Mutating an antibody Fv against a Chloroflexota JAB domain-containing protein

The starting design is an antibody Fv modelled against a JAB domain-containing protein from Chloroflexota. All structures and binding effects here come from computation, not experiment.

Target: MNPSFSGIILSPSHWAQLLEDVKSRLSEEACGFVLGEHNQARMIIPVENVLHDPYRFRMDPQEELEAFLLAEKQQWDVLAVYHSHPQGISQPSATDTAELTFPGIVYLILYQFSNHWQCRAFLMESGASVSEVPFIISSNA

Starting design: VH: EVQLVESGGGLVQPGGSLRLSCAASGYTFELYYMHWVRQAPGKGLEWVGYNRPVDGDTNYNEKFKGRFTISSDKSKNTAYLQMNSLRAEDTAVYYCSRSNSSTLFRYWGQGTLVTVSS VL: DIQMTQSPSSLSASVGDRVTITCRASQAISSYLAWYQQKPGKAPKLLIYSASSLHTGVPSRFSGSGSGTDFTLTISSLQPEDFATYYCQESYSSPPTFGQGTKVEIK

This is the structural model for those sequences.
């Protein structure tokens, strides 16, 4: 039994949607949520980055609220917050940890390495260290 | 960048039907609401409804329910507004607008004119 | 449905003037209020959302204020490109509804 397993599983189609979103906003940090249940993604929710900045994101508060209300309505969890690092940094920045909004939720970082987009998943706690957790793409999600 | 282009407007007689299209690019089409908003000549703005393709979330202003149908085809990145039983008061410019909010309109197309006249 | 009432219906102003437009909701809508600009023959353009937050690319001479039922759009120094019709819109409920518009014309 692995009661501390806290990774996230995406289907190939959800991964493709996430990539398409990130690629559509290369001049800024793309951001949004992954909703689902039992660590398995069910829906990707892009959210407007109201800063439109390549080094920081701040979610539109109305879109954020609507995402949480949808999760409640569907009896899903907010499995992850995602954002991109168009500058290519593969881990949470000092800004990401200092401006932590969703402690205890998985953070997905999308970054480009050698012209290929990749994703790493982290748990970040207020005033605590950053822990990497599994990010899995599975066709049987 | 987000681009929305409406088409399919024109002259139609009362009782007739017309289908409008909104071709979208520059974003992940299926993940966002597509709204329809209309404006009669010299008048204000009126929300018609929305559709979000990924989960089929669709809602209408009750004023149009039963006559207008909002749909989409994600393989073509296109939203549609089917208008039936048209009346003179349906004469308006029809805009599509993309948002990931059910109530806020961030990005707009340039509109297409529908004229309902004998 | 929530009714949105703008005032005035029209106004005439000169370049450089401070312009104020008000919007009143028929019930409390917290701060879920947007402002749009529309020029003749063009689509509306979002200026302000959440009562006071500027949409990307909107000049800082535009500002919004208010909560509850009473809201204000202010243009601190009117520019030639600001002659347009302005609409408020509540983003609180379904159906989302618009004010009737305020036309700002050159004096």
């Amino acid at each position: 039994m692995n009661p501390s397993f806290s990774g996230i599983i995406l289907s190939p189609s959800h991964w493709a949607q996430l990539l398409e979103d990130v690629k559509s906003r290369l001049s800024e940090e793309a951001c949004g949520f992954v909703l689902g249940e039992h660590n398995q993604a069910r829906m990707i929710i892009p959210v407007e980055n109201v800063l439109h900045d390549p080094y920081r994101f701040r979610m539109d508060p109305q879109e954020e609220l609507e995402a949480f209300l949808l999760a409640e309505k569907q009896q899903w969890d907010v499995l992850a917050v995602y954002h991109s690092h168009p500058q290519g940094i593969s881990q949470p920045s000092a800004t990401d940890t200092a401006e932590l909004t969703f402690p205890g939720i998985v953070y997905l970082i999308l970054y480009q390495f050698s012209n290929h987009w990749q994703c790493r998943a982290f748990l970040m706690e207020s005033g605590a260290s950053v822990s990497e957790v599994p990010f899995i793409i599975s066709s049987n999600a | 960048e987000v681009q929305l282009v409406e088409s399919g407007g024109g002259l139609v007689q009362p009782g007739g039907s017309l289908r409008l299209s909104c071709a979208a690019s520059g974003y992940t089409f299926e993940l966002y609401y597509m709204h329809w908003v209309r404006q009669a000549p010299g008048k204000g703005l009126e929300w018609v409804g929305y559709n979000r393709p990924v989960d089929g979330d669709t809602n209408y202003n009750e004023k149009f329910k039963g006559r207008f149908t909002i749909s989409s085809d994600k393989s073509k990145n296109t939203a549609y507004l089917q208008m039936n039983s048209l009346r003179a008061e349906d004469t308006a410019v029809y805009y599509c607008s993309r948002s990931n909010s059910s109530t806020l309109f961030r990005y707009w197309g340039q509109g297409t004119l529908v004229t309902v006249s004998s | 449905d929530i009714q949105m009432t703008q005032s005035p219906s029209s106004l005439s102003a000169s370049v450089g003037d401070r312009v104020t437009i008000t919007c009143r909701a028929s019930q409390a809508i917290s701060s879920y209020l947007a402002w749009y600009q529309q020029k003749p023959g063009k689509a509306p353009k979002l200026l302000i959302y959440s009562a006071s937050s500027l949409h990307t690319g909107v000049p800082s001479r535009f500002s919004g204020s208010g909560s509850g039922t009473d809201f204000t759009l202010t243009i601190s120094s009117l520019q030639p490109e600001d002659f347009a019709t302005y609409y408020c819109q509540e983003s609180y409920s379904s159906p989302p509804t618009f004010g009737q518009g305020t036309k700002v014309e050159i004096k």

Numbering is sequential along each chain. H: and L: mark the antibody's heavy and light chains, and target residues have no prefix.

CDR-H3 lies against an acidic patch, where H:Arg106 forms salt bridges with Asp60 and Glu63, and H:Ser101, H:Ser102 and H:Thr103 hydrogen-bond to a helix bearing Gln62 and Glu66. CDR-H1 spans the Gln17 helix and the strand running from Met43 to Pro46, while CDR-H2 meets Met43. The light chain touches Gln62 and the loop residues Val50 and His52. Each design is built from, and compared with, the best so far, called the parent sequence.

Design 1. The mutation is H:leucine 104 to threonine, at a CDR-H3 position that only grazes Gln62. The design scores far below the parent sequence and has no reliable binding pose. So faint a contact cannot explain this; the leucine may instead support the loop's shape.

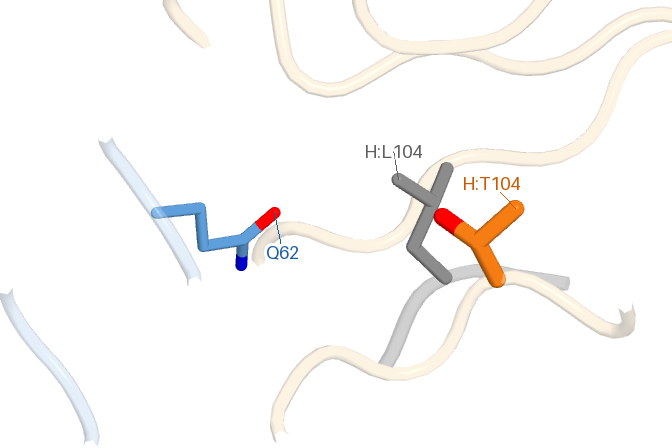
H:Leu104 to threonine beside Gln62, with the old side chain gray, the new one orange and target residues blue. Throughout, dashed lines are the polar contacts of just the one model drawn; the description keeps to bonds found in a majority of the models.

Design 2. H:serine 102 goes to tyrosine and L:serine 91 to asparagine. These CDR-H3 and CDR-L3 serines hydrogen-bond to Glu66 and Gln62 respectively, through both backbone and side chain. The pair underperforms badly in silico, leaving the placement uncertain. Larger side chains may crowd the helix, though neither mutation can be blamed individually.

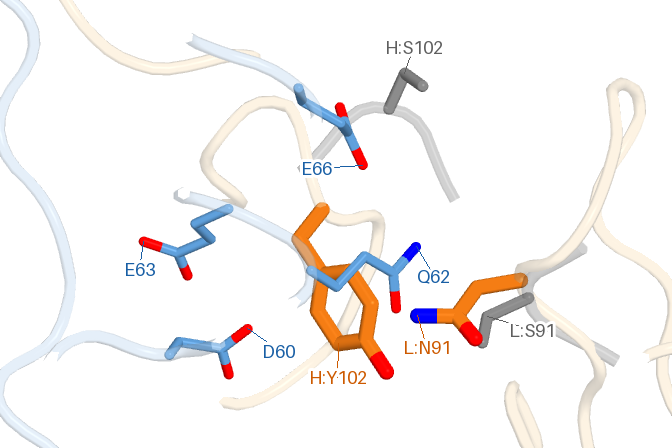
H:Ser102 to tyrosine and L:Ser91 to asparagine, overlaid on the parent's pose near Asp60, Gln62, Glu63 and Glu66.

Design 3. This design changes H:tyrosine 33 to asparagine and H:arginine 52 to histidine. The CDR-H1 tyrosine brushes Glu66, and the CDR-H2 arginine rests against Met43. It scores far below the parent sequence, with no dependable pose. Shortening both side chains may leave this flank poorly filled.

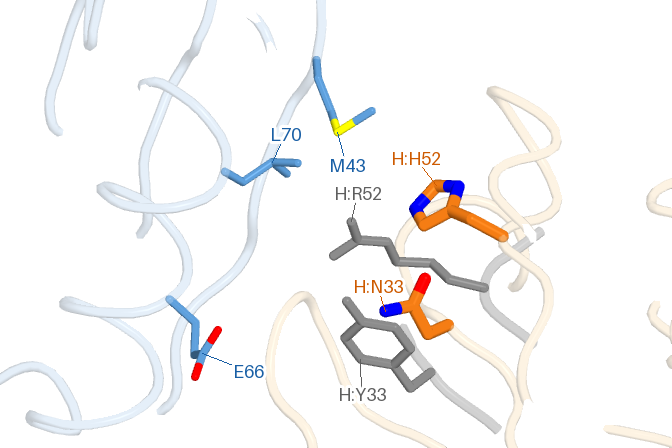
H:Tyr33 to asparagine and H:Arg52 to histidine, with Met43, Glu66 and Leu70.

Design 4. L:tyrosine 49, a framework residue lying against Val50, changes to asparagine. The design outperforms the parent sequence in silico and replaces it. L:Asn49 gives up the Val50 contact and hydrogen-bonds to Asp60. A compact amide donor probably suits the edge of the acidic patch better than an aromatic ring.

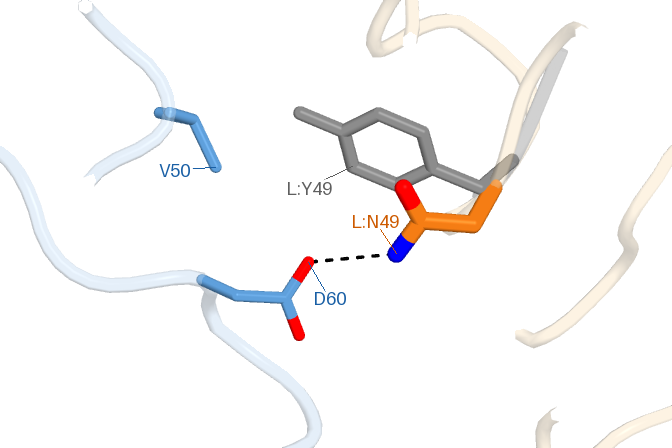
L:Tyr49 to asparagine, with Val50 and Asp60.

Design 5. The mutations are H:arginine 106 to glutamine and L:asparagine 49 to tyrosine. In the parent sequence, the arginine forms salt bridges with Glu48, Asp60 and Glu63, and the asparagine bonds to Asp60. The result scores far below the parent, and no pose is trustworthy. Removing two partners of the acidic patch at once is a plausible cause.

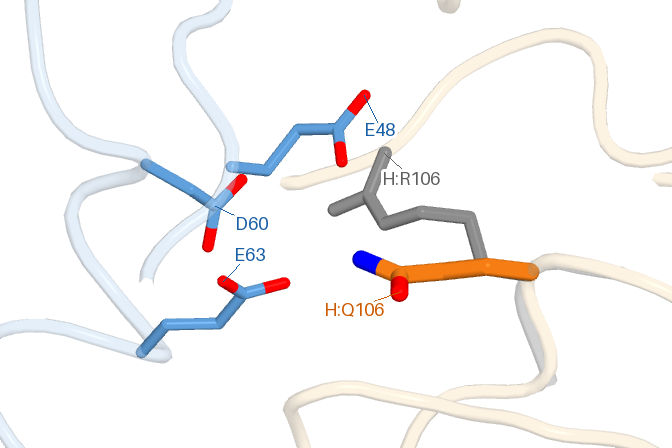
H:Arg106 to glutamine, overlaid on the parent's pose with Glu48, Asp60 and Glu63.

Design 6. L:tyrosine 32 becomes alanine, and L:asparagine 49 becomes proline. The CDR-L1 tyrosine covers Gln62 and Leu65, while the asparagine engages Asp60. In silico, this design underperforms by a wide margin. Neither replacement keeps a steady target contact. Alanine lacks the ring's reach, and proline cannot donate a hydrogen bond, so both may contribute.

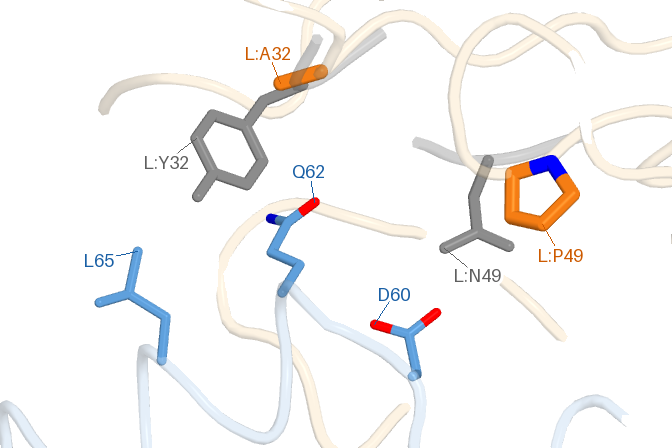
L:Tyr32 to alanine and L:Asn49 to proline, with Asp60, Gln62 and Leu65.

Design 7. H:arginine 106 to glutamine now appears alone, at the CDR-H3 position that bridges Glu48, Asp60 and Glu63. It scores far below the parent sequence and yields no credible pose. This mutation is therefore enough to produce a drop like that of design 5. Glutamine is polar but neutral, which suggests that the clustered carboxylates need a positive charge.

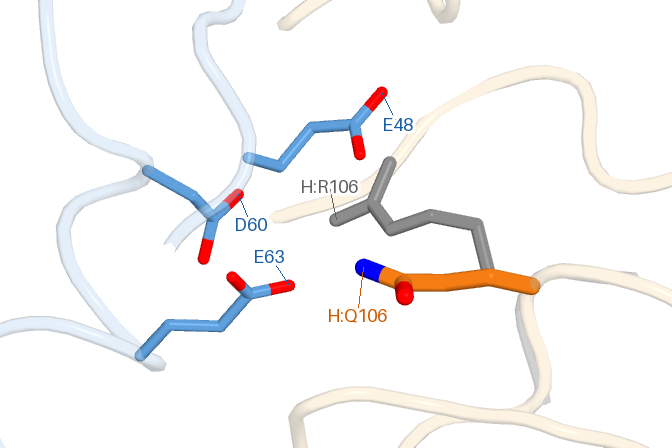
H:Arg106 to glutamine alone, superposed on the parent's pose beside Glu48, Asp60 and Glu63.

Design 8. H:arginine 52 changes to glutamine and L:asparagine 49 to serine. The original residues contact Met43 and Asp60 respectively. The combination strongly underperforms the parent sequence in silico. L:Ser49 keeps a hydrogen bond to Asp60, but H:Gln52 hardly reaches Met43. H:Asp55 also loses Met43, and H:Thr28 stops packing against Glu20. New contacts with Lys73, Val50 and His52 evidently do not compensate. Looser heavy-chain packing may be responsible, although the mutations are not separated.

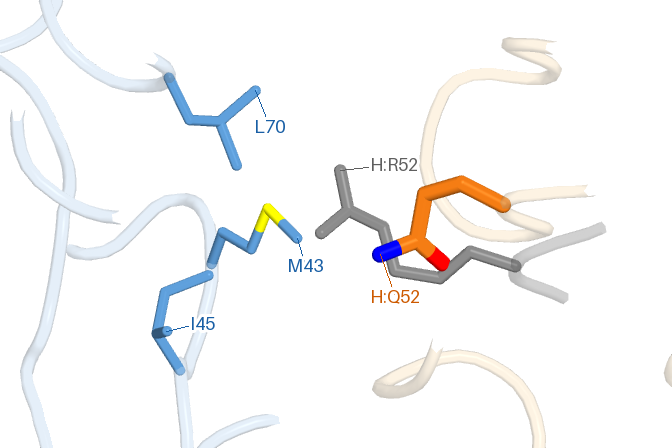
H:Arg52 to glutamine, with Met43, Ile45 and Leu70.

Design 9. The mutation is H:aspartate 55 to proline, at a CDR-H2 position touching Met43. This design scores below the parent sequence. The proline packs against Met43 and Gln74, and H:Asp57 gains a salt bridge with Lys73. These contacts do not account for the decline; proline may constrain the loop unfavorably.

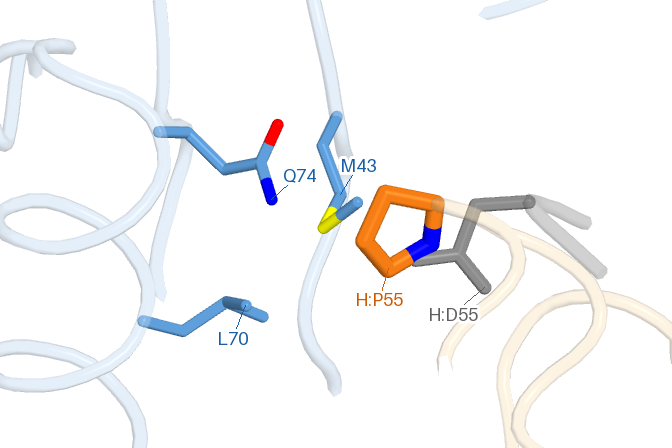
H:Asp55 to proline, with Met43, Leu70 and Gln74.

Design 10. H:serine 102 goes to arginine and L:serine 53 to isoleucine. The first hydrogen-bonds to Glu66, and the second, in CDR-L2, skims Val50. The design scores above the parent sequence, and both mutations are carried forward with L:Asn49. H:Arg102 keeps the backbone hydrogen bond to Glu66 and forms a salt bridge with it. L:Ile53 settles against Val50 and Pro61, and H:Glu30 adds packing against Gln17. Charge pairing and hydrophobic contact could each supply part of the gain.

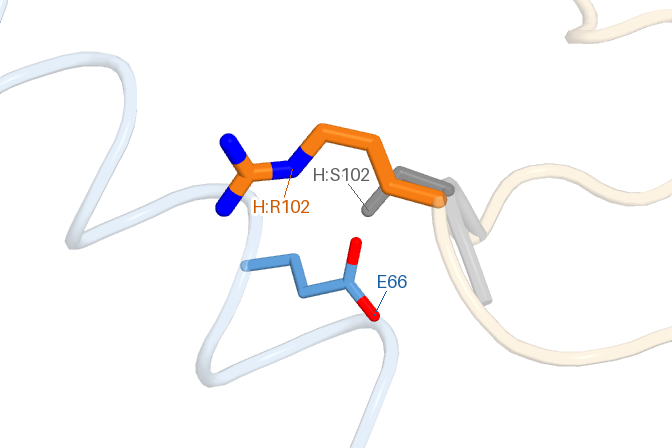
H:Ser102 to arginine, with Glu66.

Design 11. This design combines H:arginine 106 to serine with L:tyrosine 32 to leucine. The arginine lies against Glu48 and pairs with Asp60 and Glu63, while the tyrosine rests on Gln62. It underperforms severely in silico, and its pose is unresolved. Losing the charge is a likely cause, given design 7, and the leucine's own effect remains unknown.

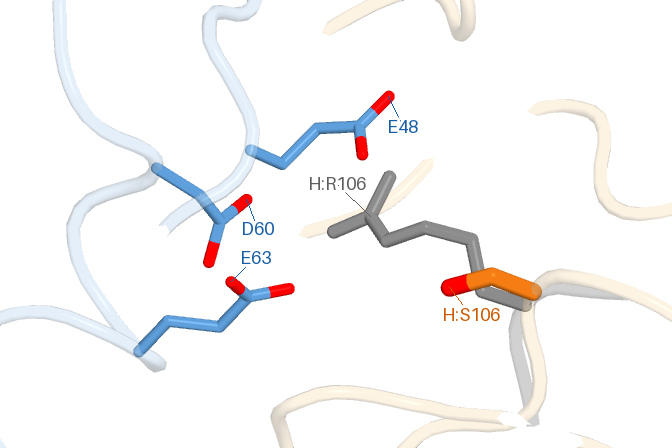
H:Arg106 to serine, overlaid on the parent's pose with Glu48, Asp60 and Glu63.

Design 12. H:arginine 102 becomes alanine and L:asparagine 49 becomes tyrosine, changing partners of Glu66 and Asp60 respectively. The pair scores far below the parent sequence. H:Ala102 retains only the backbone hydrogen bond, and L:Tyr49 packs against Val50 and Asp60 without hydrogen-bonding. H:Glu30 also loses its packing against Gln17. Design 4 suggests that the tyrosine costs something, and the missing salt bridge may add to that.

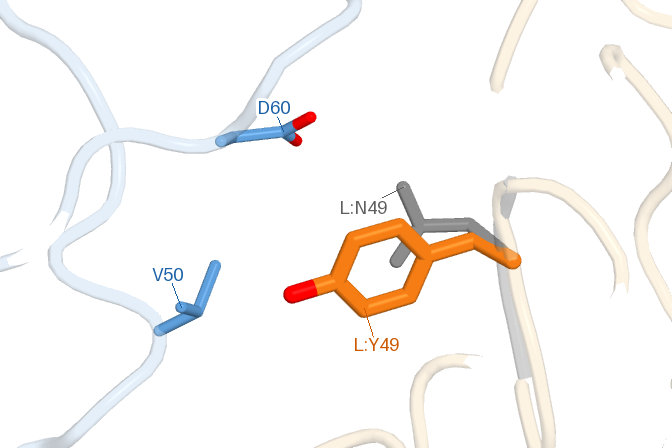
L:Asn49 to tyrosine, with Val50 and Asp60.

Design 13. In CDR-H3, H:asparagine 100 changes to proline and H:arginine 102 to tyrosine. The asparagine hydrogen-bonds to the Pro46 backbone, and the arginine pairs with Glu66. The design underperforms the parent sequence in silico. H:Pro100 lies against Glu63, H:Tyr102 packs against Glu66 while keeping the backbone bond, and H:Tyr32 gains a hydrogen bond to Asp21. Tyrosine can thus fit at H:102, but packing seems a poor exchange for the two polar interactions lost.

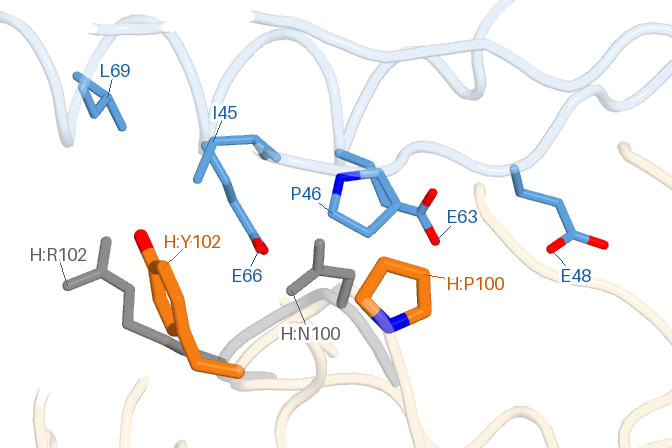
H:Asn100 to proline and H:Arg102 to tyrosine, with Pro46, Glu63, Glu66 and nearby residues.

Design 14. The mutations are H:leucine 31 to tryptophan and H:serine 101 to histidine. The CDR-H1 leucine nestles among Gln17, Ile44 and Pro46, and the serine hydrogen-bonds to Gln62 and Glu66. This design scores far below the parent sequence, without a convincing pose. Either ring could be too bulky for its site.

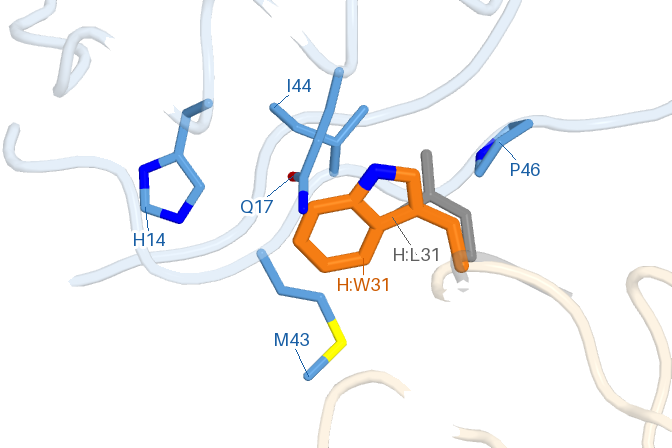
H:Leu31 to tryptophan, overlaid on the parent's pose near Gln17, Ile44 and Pro46.

The best overall is design 10, carrying H:Arg102, L:Asn49 and L:Ile53. It scores far above the starting design, and its interface is confidently predicted.

Final design: VH: EVQLVESGGGLVQPGGSLRLSCAASGYTFELYYMHWVRQAPGKGLEWVGYNRPVDGDTNYNEKFKGRFTISSDKSKNTAYLQMNSLRAEDTAVYYCSRSNSRTLFRYWGQGTLVTVSS VL: DIQMTQSPSSLSASVGDRVTITCRASQAISSYLAWYQQKPGKAPKLLINSASILHTGVPSRFSGSGSGTDFTLTISSLQPEDFATYYCQESYSSPPTFGQGTKVEIK

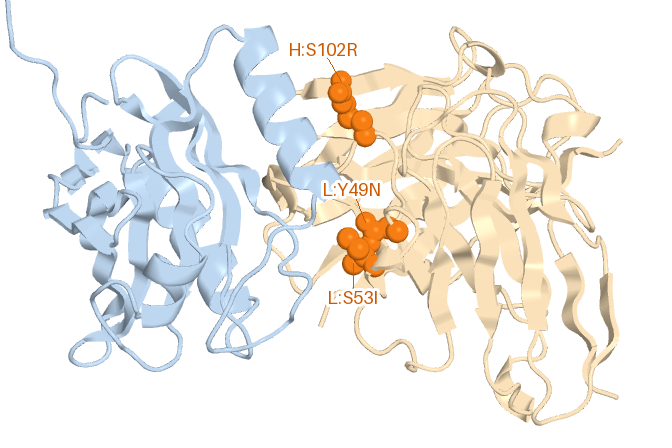
The final complex, with the target pale blue, the binder pale orange and side chains that differ from the start as orange spheres.

Against this target, the predictions favor positive charge and hydrogen-bond donors facing the acidic patch. The clearest cases are arginine at H:106, among Glu48, Asp60 and Glu63, and asparagine at L:49, beside Asp60. Arginine at H:102 for Glu66 and hydrophobic isoleucine at L:53 for Val50 and Pro61 are favored as a pair.

On weaker evidence from combined mutations, the predictions also favor small polar residues at H:101 and L:91 around Gln62, and asparagine at H:100 for the Pro46 backbone. The same holds for leucine at H:31 against Ile44 and Pro46, tyrosine at L:32 over Gln62, and arginine at H:52.

The models argue against neutralizing H:106, placing proline at H:55, or swapping H:Leu104 for threonine, despite how little that leucine touches the target. Bulky rings at H:31 and H:101 together are also disfavored, and additional contacts alone do not ensure better predicted binding.